The target is a bacterial HEPN domain-containing protein.

Target sequence: MAKPNTLLINKLREAASNIASGKDYNWGHVGKCNCGHLVQAITPMDSKDIYYTAQRQKLDEWSEFAHDYCPASGMPVDNMIDTLLDAGLEVQDIPHLEYLSNTKVLSELPGGFRYLQKGSKEDAITYMKTWADVLEKELV

Starting binder sequence: SSAREKLREMIKILSRKFHEAGNPEMLKYLQEILKKIDSFTEEQILRIMVKLMFMHKFHFGFDGPDEILALFQ

Predicted starting complex, target first:
């Protein structure tokens, strides 16, 4: 599990809030899935101006491109992985975030341990908030 | 070395699933990774494993991801 850090805690909560407020959620798209929403929260708006003003259509097209699993040409997935690792995720955190499955996080869920439903918008929000709470308890 | 063995097992699982799905292009791609597996650093192995998790997600969705997820435990 990622080591506690304030940036990651804040960005987990921001991603959960963005999903809850009606930002487009689609588990089947790399830009709109669990990891995609966290990456969107981490990426600053000014660096998005260089990348994003001409490229918004390409981000959605890169969701479709993420069906292309060629390691040499998987640039949008590589950028997402780099962003997440630089924010302090360990490699195992990435599949666990995508599938809402880290048992340390699940043990701290409101109402106690339960398995979450993959692709559930509501369960993704709960998982991200709970993971931020777990990390925040470890800051001290 | 432990991450390398997990990648070998992941390629075995995916090769079975793509063979059953009749996808020879993906089988060829996995074989290319396997040919080079001993030359990869641990960082490269872990990155390839995450990419293959996304490949499984996009091709099979919720159809049997538990075998893949177990390799990240």

All structures and outcomes here are computed predictions, and none has been tested experimentally.

## Variant 1

As far as predicted binding went, arginine in place of the binder's Phe54, aspartate in place of Leu69 and methionine in place of Phe72 were together strongly detrimental. Phe54 had lain against the target's Val77, Met80, Ile94 and Glu98; arginine lost the last two as the binder shifted. Asp69 traded the target's Pro95 for a salt bridge to Lys118, while Met72 kept Pro95. Putting a charge on the largely nonpolar patch under position 54 was plausibly costly.

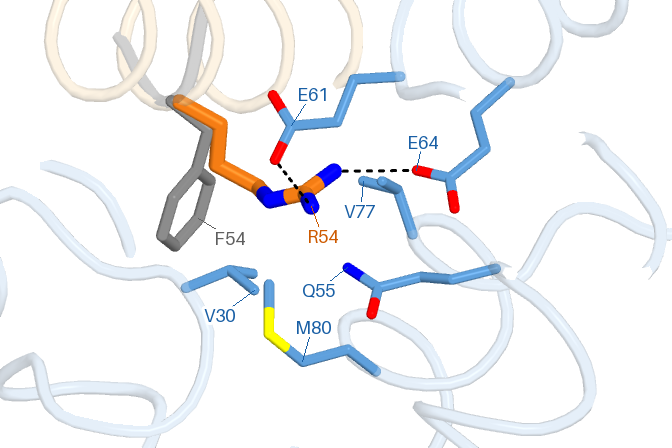
Arginine in place of Phe54 near the target's Val30, Val77 and Met80, with the old binder overlaid on the new pose, the old side chain gray, the new one orange and target residues blue. Dashes in these pictures mark polar contacts in a single prediction; the discussion ignores those that don't recur across predictions.

## Variant 2

With lysine in place of the binder's Arg47, predicted affinity held roughly steady. Arginine had paired with the target's Asp78 and Asp82 and rested on Ile81. In a shifted pose, lysine kept Asp82 and leaned on Leu85, so a positive charge beside this acidic pair seemed to suffice. The starting design remained the running best.

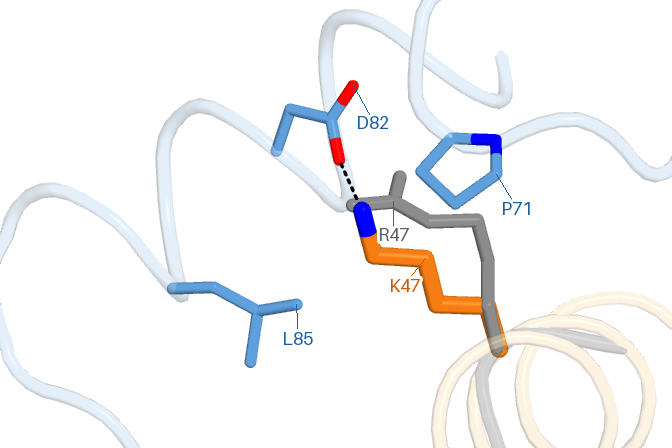
Lysine in place of Arg47, old binder overlaid on the new pose, near the target's Asp82 and Leu85.

## Variant 3

The predicted effect of glycine in place of the binder's Val50 was negative. Valine had packed against the target's Ile81 and Ile94, whereas glycine only grazed Ile81 and Val91. Losing the side chain altogether, and loosening the binder's third helix, may both have mattered.

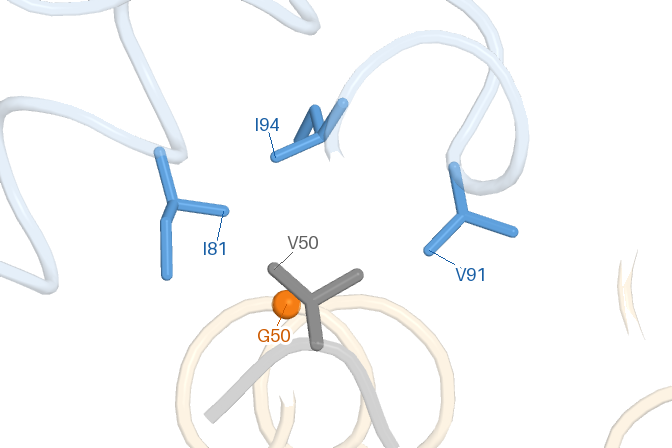
Glycine in place of Val50, with the target's Ile81, Val91 and Ile94.

## Variant 4

With tryptophan in place of both Met26 and Ile33 and serine in place of Val50, the binder's predicted binding deteriorated sharply. Position 26 moved from the target's Tyr69 to Ala66, and serine only brushed the surface around Ile81 and Ile94. Position 33 had no steady target contact before or after. The bulky rings may have strained the binder's fold, but the contacts singled out no cause.

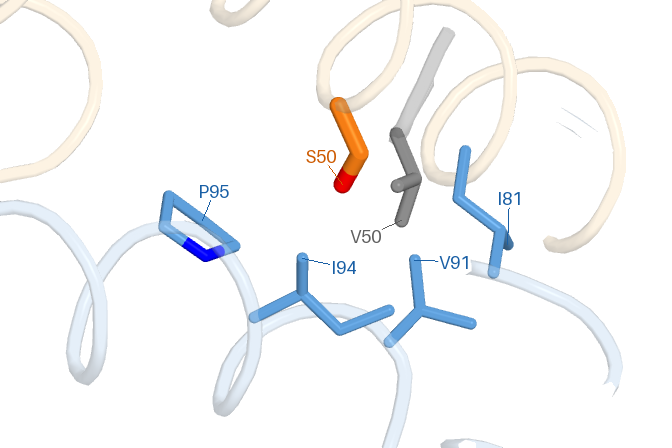
Serine in place of Val50, with the target's Ile81, Val91, Ile94 and Pro95.

## Variant 5

Relative to the running best, isoleucine in place of both Lys51 and Pro65, with tryptophan in place of Met53, made a far poorer predicted binder. Ile51 touched the target's Trp62 but could not replace lysine's salt bridge to Asp78 or its hydrogen bond to the Pro71 backbone. Trp53 hydrogen-bonded to the target's Tyr99 but left Pro95, and position 65 lost its hold on Tyr99 and Lys118.

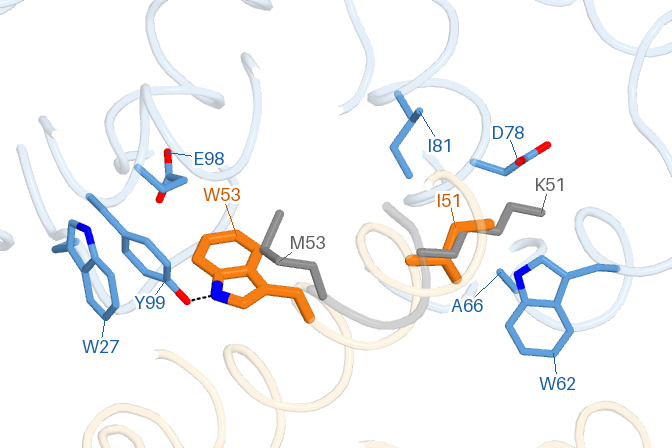
Isoleucine in place of Lys51 and tryptophan in place of Met53, with the target's Trp62, Asp78, Glu98 and Tyr99.

## Variant 6

Valine in place of the binder's Leu46, phenylalanine in place of Met53 and aspartate in place of Phe72 were predicted to be highly detrimental together. Val46 still met the target's Val91, and Phe53 added Glu98 to methionine's partners, Pro95 and Tyr99. Asp72 exchanged packing on Pro95 for a hydrogen bond to His96, and the binder shifted. Losing that nonpolar contact may have contributed.

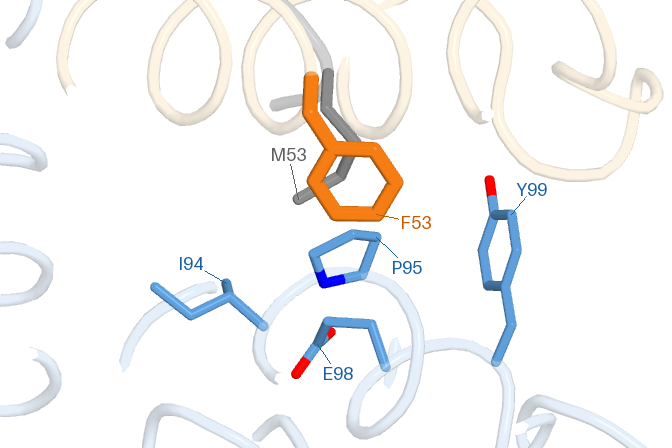
Phenylalanine in place of Met53, with the target's Pro95, Glu98 and Tyr99.

## Variant 7

With threonine in place of the binder's Arg47, leucine in place of Lys57 and histidine in place of Gln73, predicted affinity went down. Threonine gave up the salt bridges to the target's aspartates. Lys57 had bonded to the target's Trp27 backbone and paired with Glu98; leucine, with no polar tip, only packed on Cys33. Position 73 had scarcely been involved, so the lost polar anchors were the likelier cause.

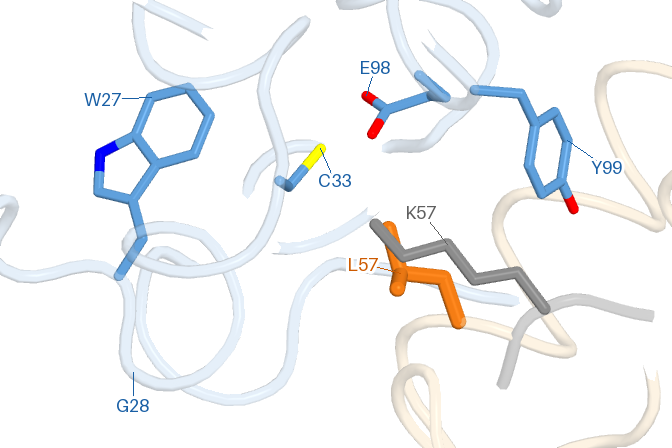
Leucine in place of Lys57, with the target's Trp27, Cys33 and Glu98.

## Variant 8

The combined effect of lysine in place of the binder's Arg47, glycine in place of Lys51 and isoleucine in place of Phe54 on predicted binding was negative. Neither position 47 nor 51 now reached the target's Asp78, and Ile54 only skimmed Val77. Since Lys47 alone had been tolerated, the other two changes were the stronger suspects.

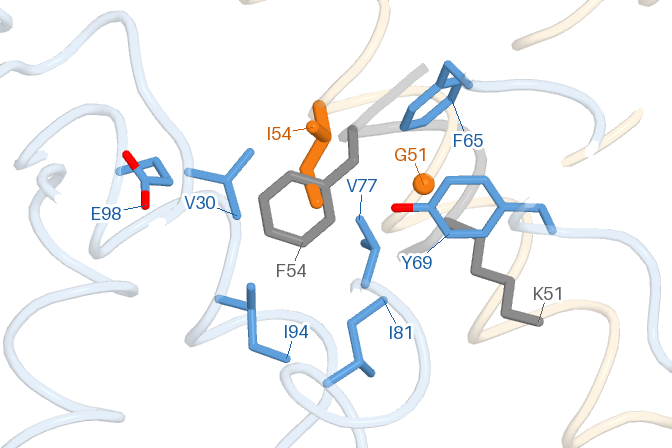
Isoleucine in place of Phe54 and glycine in place of Lys51, with the target's Tyr69, Val77 and Ile94.

## Variant 9

With leucine in place of the binder's Phe58, glutamine in place of Phe62 and asparagine in place of Gln73, predicted binding stayed about the same. Position 58 moved from the target's Val30 to Pro71. Gln62 kept the ring's contacts with the target's Trp27 and Lys118 and bonded to the Lys118 backbone, while Asn73 bonded to His96. The binder's loop apparently did not need an aromatic at 62. None of these changes was kept.

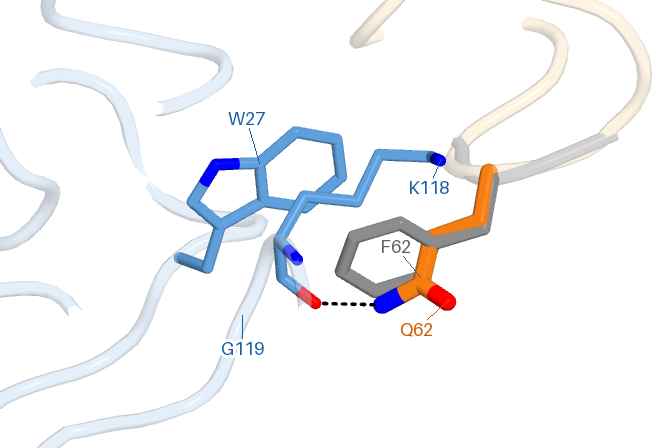
Glutamine in place of Phe62, old binder overlaid on the new pose, with the target's Trp27, Lys118 and Gly119.

## Variant 10

Tryptophan in place of the binder's Lys57 made it a much poorer predicted binder than the running best. The indole spread over the target's loop from Trp27 to Cys33 and hydrogen-bonded to Glu98, but the salt bridge and the bond to the Trp27 backbone vanished. The binder shifted, suggesting that the extra bulk disturbed the fit more than the extra contact helped.

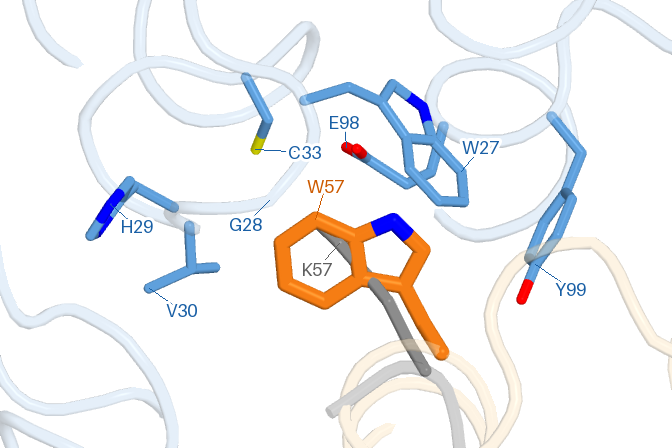
Tryptophan in place of Lys57, with the target's Trp27, His29, Val30, Cys33 and Glu98.

## Variant 11

For predicted binding, aspartate in place of the binder's Asn23, serine in place of Val50 and glutamine in place of Lys57 were jointly beneficial. Glutamine's amide preserved the bond to the target's Trp27 backbone and replaced the Glu98 salt bridge with a hydrogen bond. Ser50 made only glancing contact, and Asp23 nothing steady. As the pose shifted, the binder's Lys51, Met53 and Phe54 gained the target's Val77, Glu98 and Ile81, respectively. No single change could be credited, and all three entered the new running best.

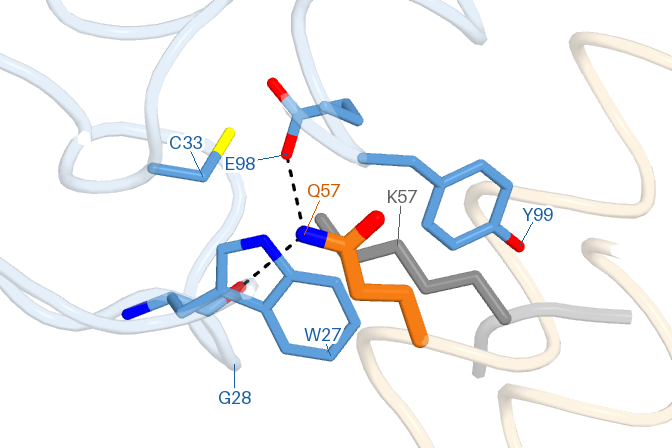
Glutamine in place of Lys57, with the target's Trp27 and Glu98.

## Variant 12

With valine in place of the binder's Tyr29, predicted affinity was essentially level. Tyrosine had touched the target's Phe65 and Tyr69, and valine kept only Tyr69, so the ring seemed dispensable. The running best stayed as it was.

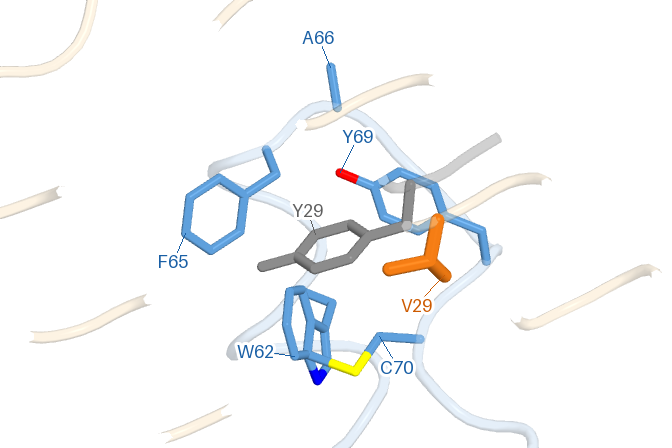
Valine in place of Tyr29, with the target's Phe65 and Tyr69.

## Variant 13

The predicted effect of phenylalanine in place of the binder's Arg47, histidine in place of Gln57 and aspartate in place of Phe58 was strongly negative. Phe47 packed beside the target's Asp78 but could form no salt bridges. His57 retained glutamine's hydrogen bonds. Phe58 had by now covered the target's Gly28 to Val30, Cys33 and Met80; of these, aspartate kept only Val30, while bonding to Gln55. The chemistry at 47 and 58 looked mismatched to both patches.

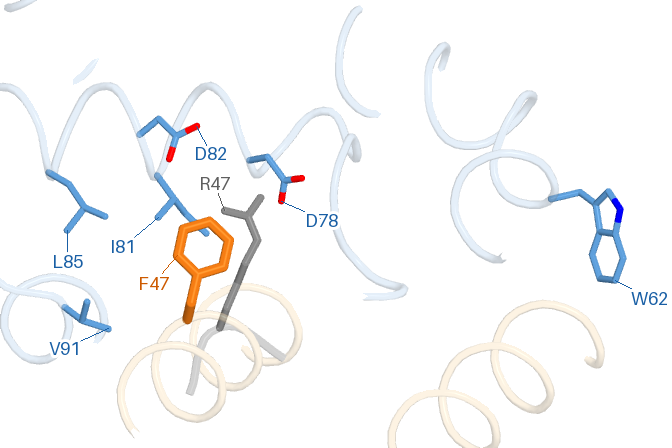
Phenylalanine in place of Arg47, with the target's Asp78, Ile81, Asp82 and Leu85.

## Variant 14

With methionine in place of the binder's Phe58, predicted binding persisted nearly unchanged. Of the ring's partners on the target, methionine retained only Val30, so the broad aromatic footprint was apparently not essential. Phe58 stayed in the running best.

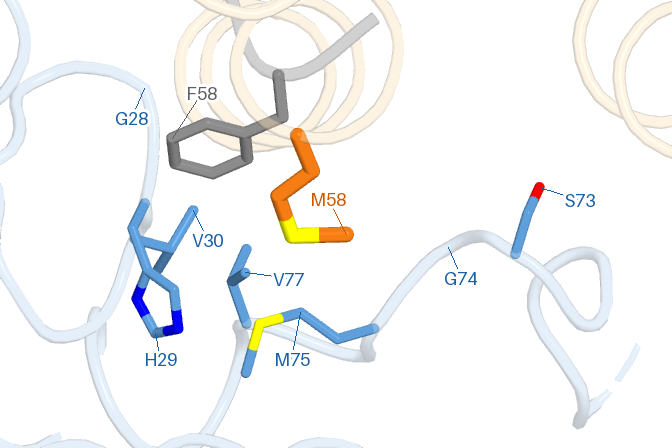
Methionine in place of Phe58, with the target's Gly28, His29 and Val30.

## Variant 15

Relative to the running best, isoleucine in place of Arg47, valine in place of Phe54 and tryptophan in place of Phe72 made a far weaker predicted binder. Ile47 abandoned the target's aspartates for Val91. Val54 kept the target's Val77 and Met80 but lost Cys35, Ile81, Ile94 and Glu98, probably for lack of reach. Trp72 stayed on the target's Pro95 but exchanged Tyr99 for Gln92.

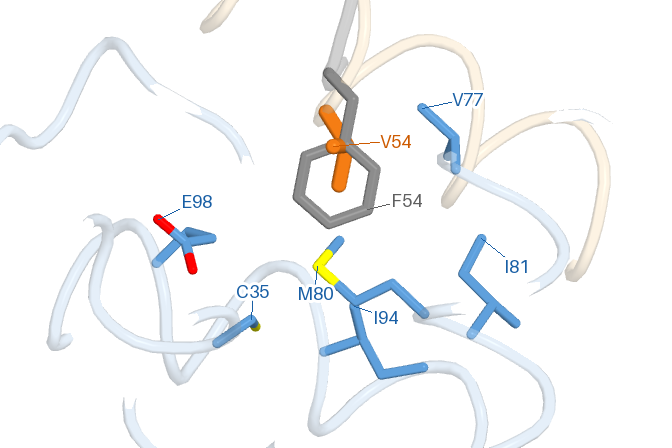
Valine in place of Phe54, with the target's Val77, Met80, Ile81 and Ile94.

## Variant 16

As far as predicted binding went, glutamine in place of the binder's Leu69 was beneficial. Like leucine, it packed on the target's Tyr99, but its amide also hydrogen-bonded to Lys118. That bond plausibly outweighed the contacts lost as the pose shifted, including those of the binder's Pro65 with the target's Trp27 and Lys118. This variant became the running best.

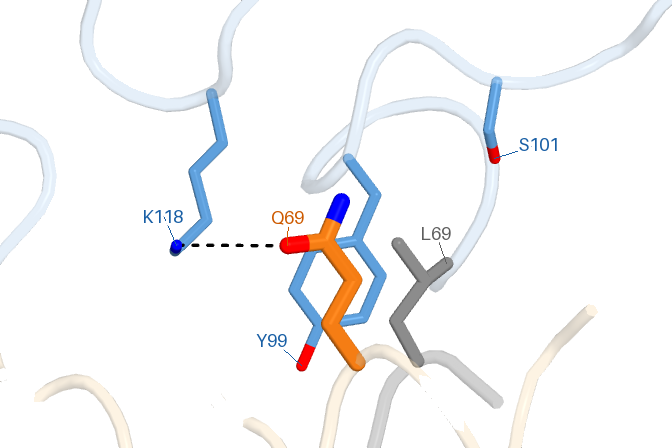
Glutamine in place of Leu69, with the target's Tyr99, Ser101 and Lys118.

## Variant 17

With leucine in place of the binder's Phe54, glutamate in place of Phe62 and alanine in place of Pro65, predicted affinity went up. Leucine covered less than the ring but held the target's Val77, Ile81 and Ile94. Glu62 kept only Trp27, while Ala65 reached Trp27 and Lys118, where proline had no longer made steady contact. The binder's Ser50 also gained a hydrogen bond to the target's Val91 backbone. All three changes were carried forward, their separate contributions unresolved.

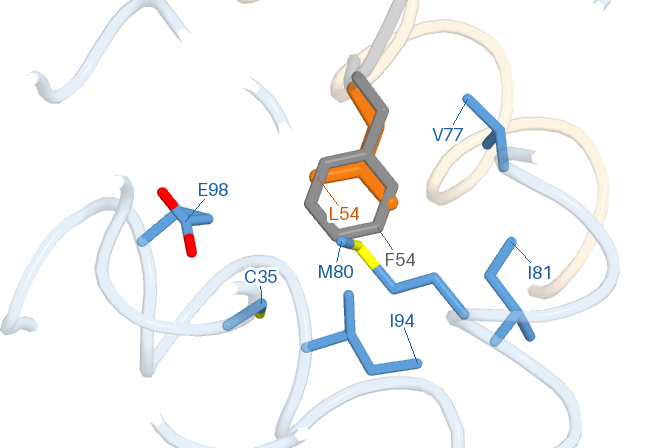
Leucine in place of Phe54, with the target's Val77, Ile81 and Ile94.

## Variant 18

The effect of proline in place of the binder's Gln57 on predicted binding was severely negative. Proline touched the target's Gly28 but lost the hydrogen bonds to Trp27 and Glu98. It probably also distorted the helix, since the pose shifted and the binder's Ser50 lost its bond to the target's Val91.

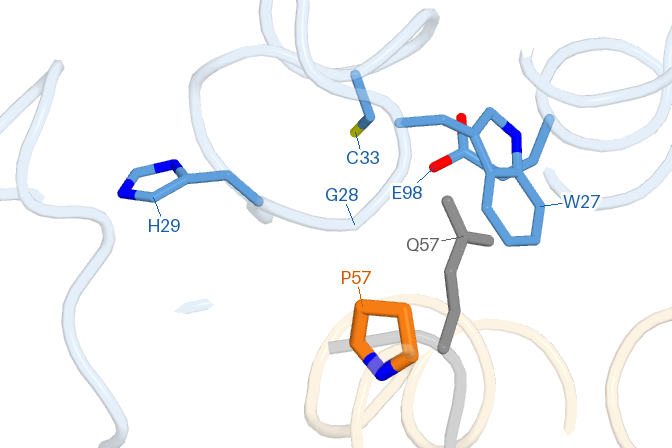
Proline in place of Gln57, with the target's Trp27, Gly28 and Glu98.

## Variant 19

With valine in place of the binder's Phe58, phenylalanine in place of Ile68 and tyrosine in place of Phe72, predicted binding deteriorated markedly. Val58 retained only the target's Val30, and the binder's Leu54 slipped off Ile94. Position 68 still just brushed the target's Tyr99, and Tyr72 kept Pro95 and Tyr99. Methionine at 58 had shed similar contacts harmlessly, so the contacts did not readily explain this drop.

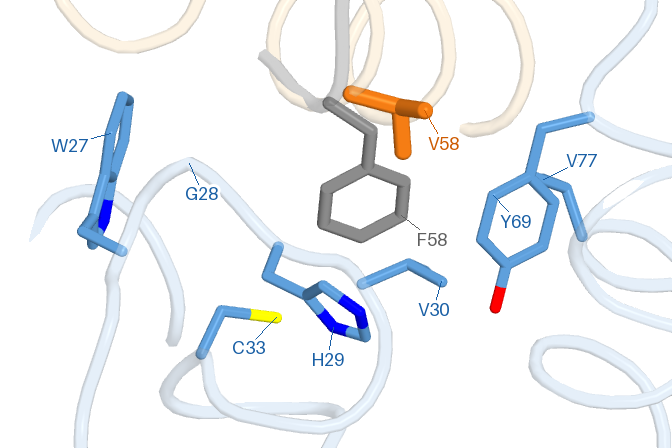
Valine in place of Phe58, with the target's His29, Val30, Cys33 and Val77.

## What the predictions favor

Variant 17 was the overall best, predicted to bind far better than the start and with a confidently modelled interface. It carried Asp23, Ser50, Leu54, Gln57, Glu62, Ala65 and Gln69.

Final binder sequence: SSAREKLREMIKILSRKFHEAGDPEMLKYLQEILKKIDSFTEEQILRIMSKLMLMHQFHFGEDGADEIQALFQ

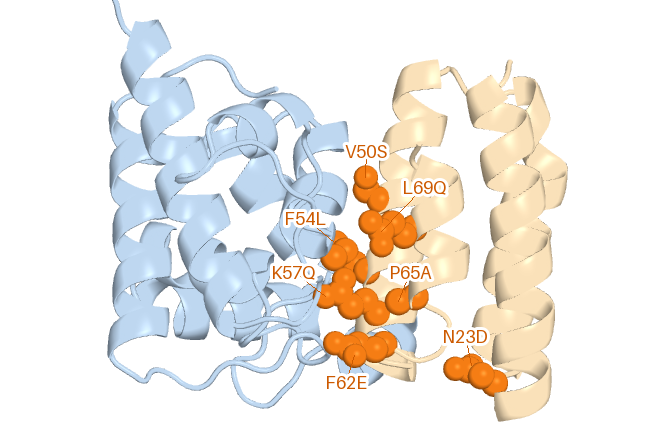
The whole final complex, with the target pale blue, the binder pale orange and side chains that differ from the start as orange spheres.

The predictions favored an interface built on the binder's third helix. They preferred positive charges at 47 and 51, facing the target's Asp78 and Asp82, and leucine or phenylalanine at 54, over Val77, Ile81 and Ile94. Methionine suited 53, against the target's Pro95 and Tyr99, and phenylalanine or methionine suited 58, near Val30. Position 57 did best with a slender hydrogen-bond donor such as glutamine, linking the target's Trp27 backbone and Glu98. Serine at 50 could bond to the target's Val91 backbone.

On the fourth helix, the predictions favored glutamine at 69, reaching the target's Tyr99 and Lys118, with Ala65 and Asp66 also meeting Lys118 and Phe72 kept on Pro95. Binder positions 29 and 62 were more forgiving.

The clearest things to avoid were glycine at 50 and tryptophan or proline at 57. On weaker evidence from combined changes, the predictions also disfavored removing the charge at 47 or 51, placing charged or beta-branched side chains at 54 or 58, and putting aromatics at 53.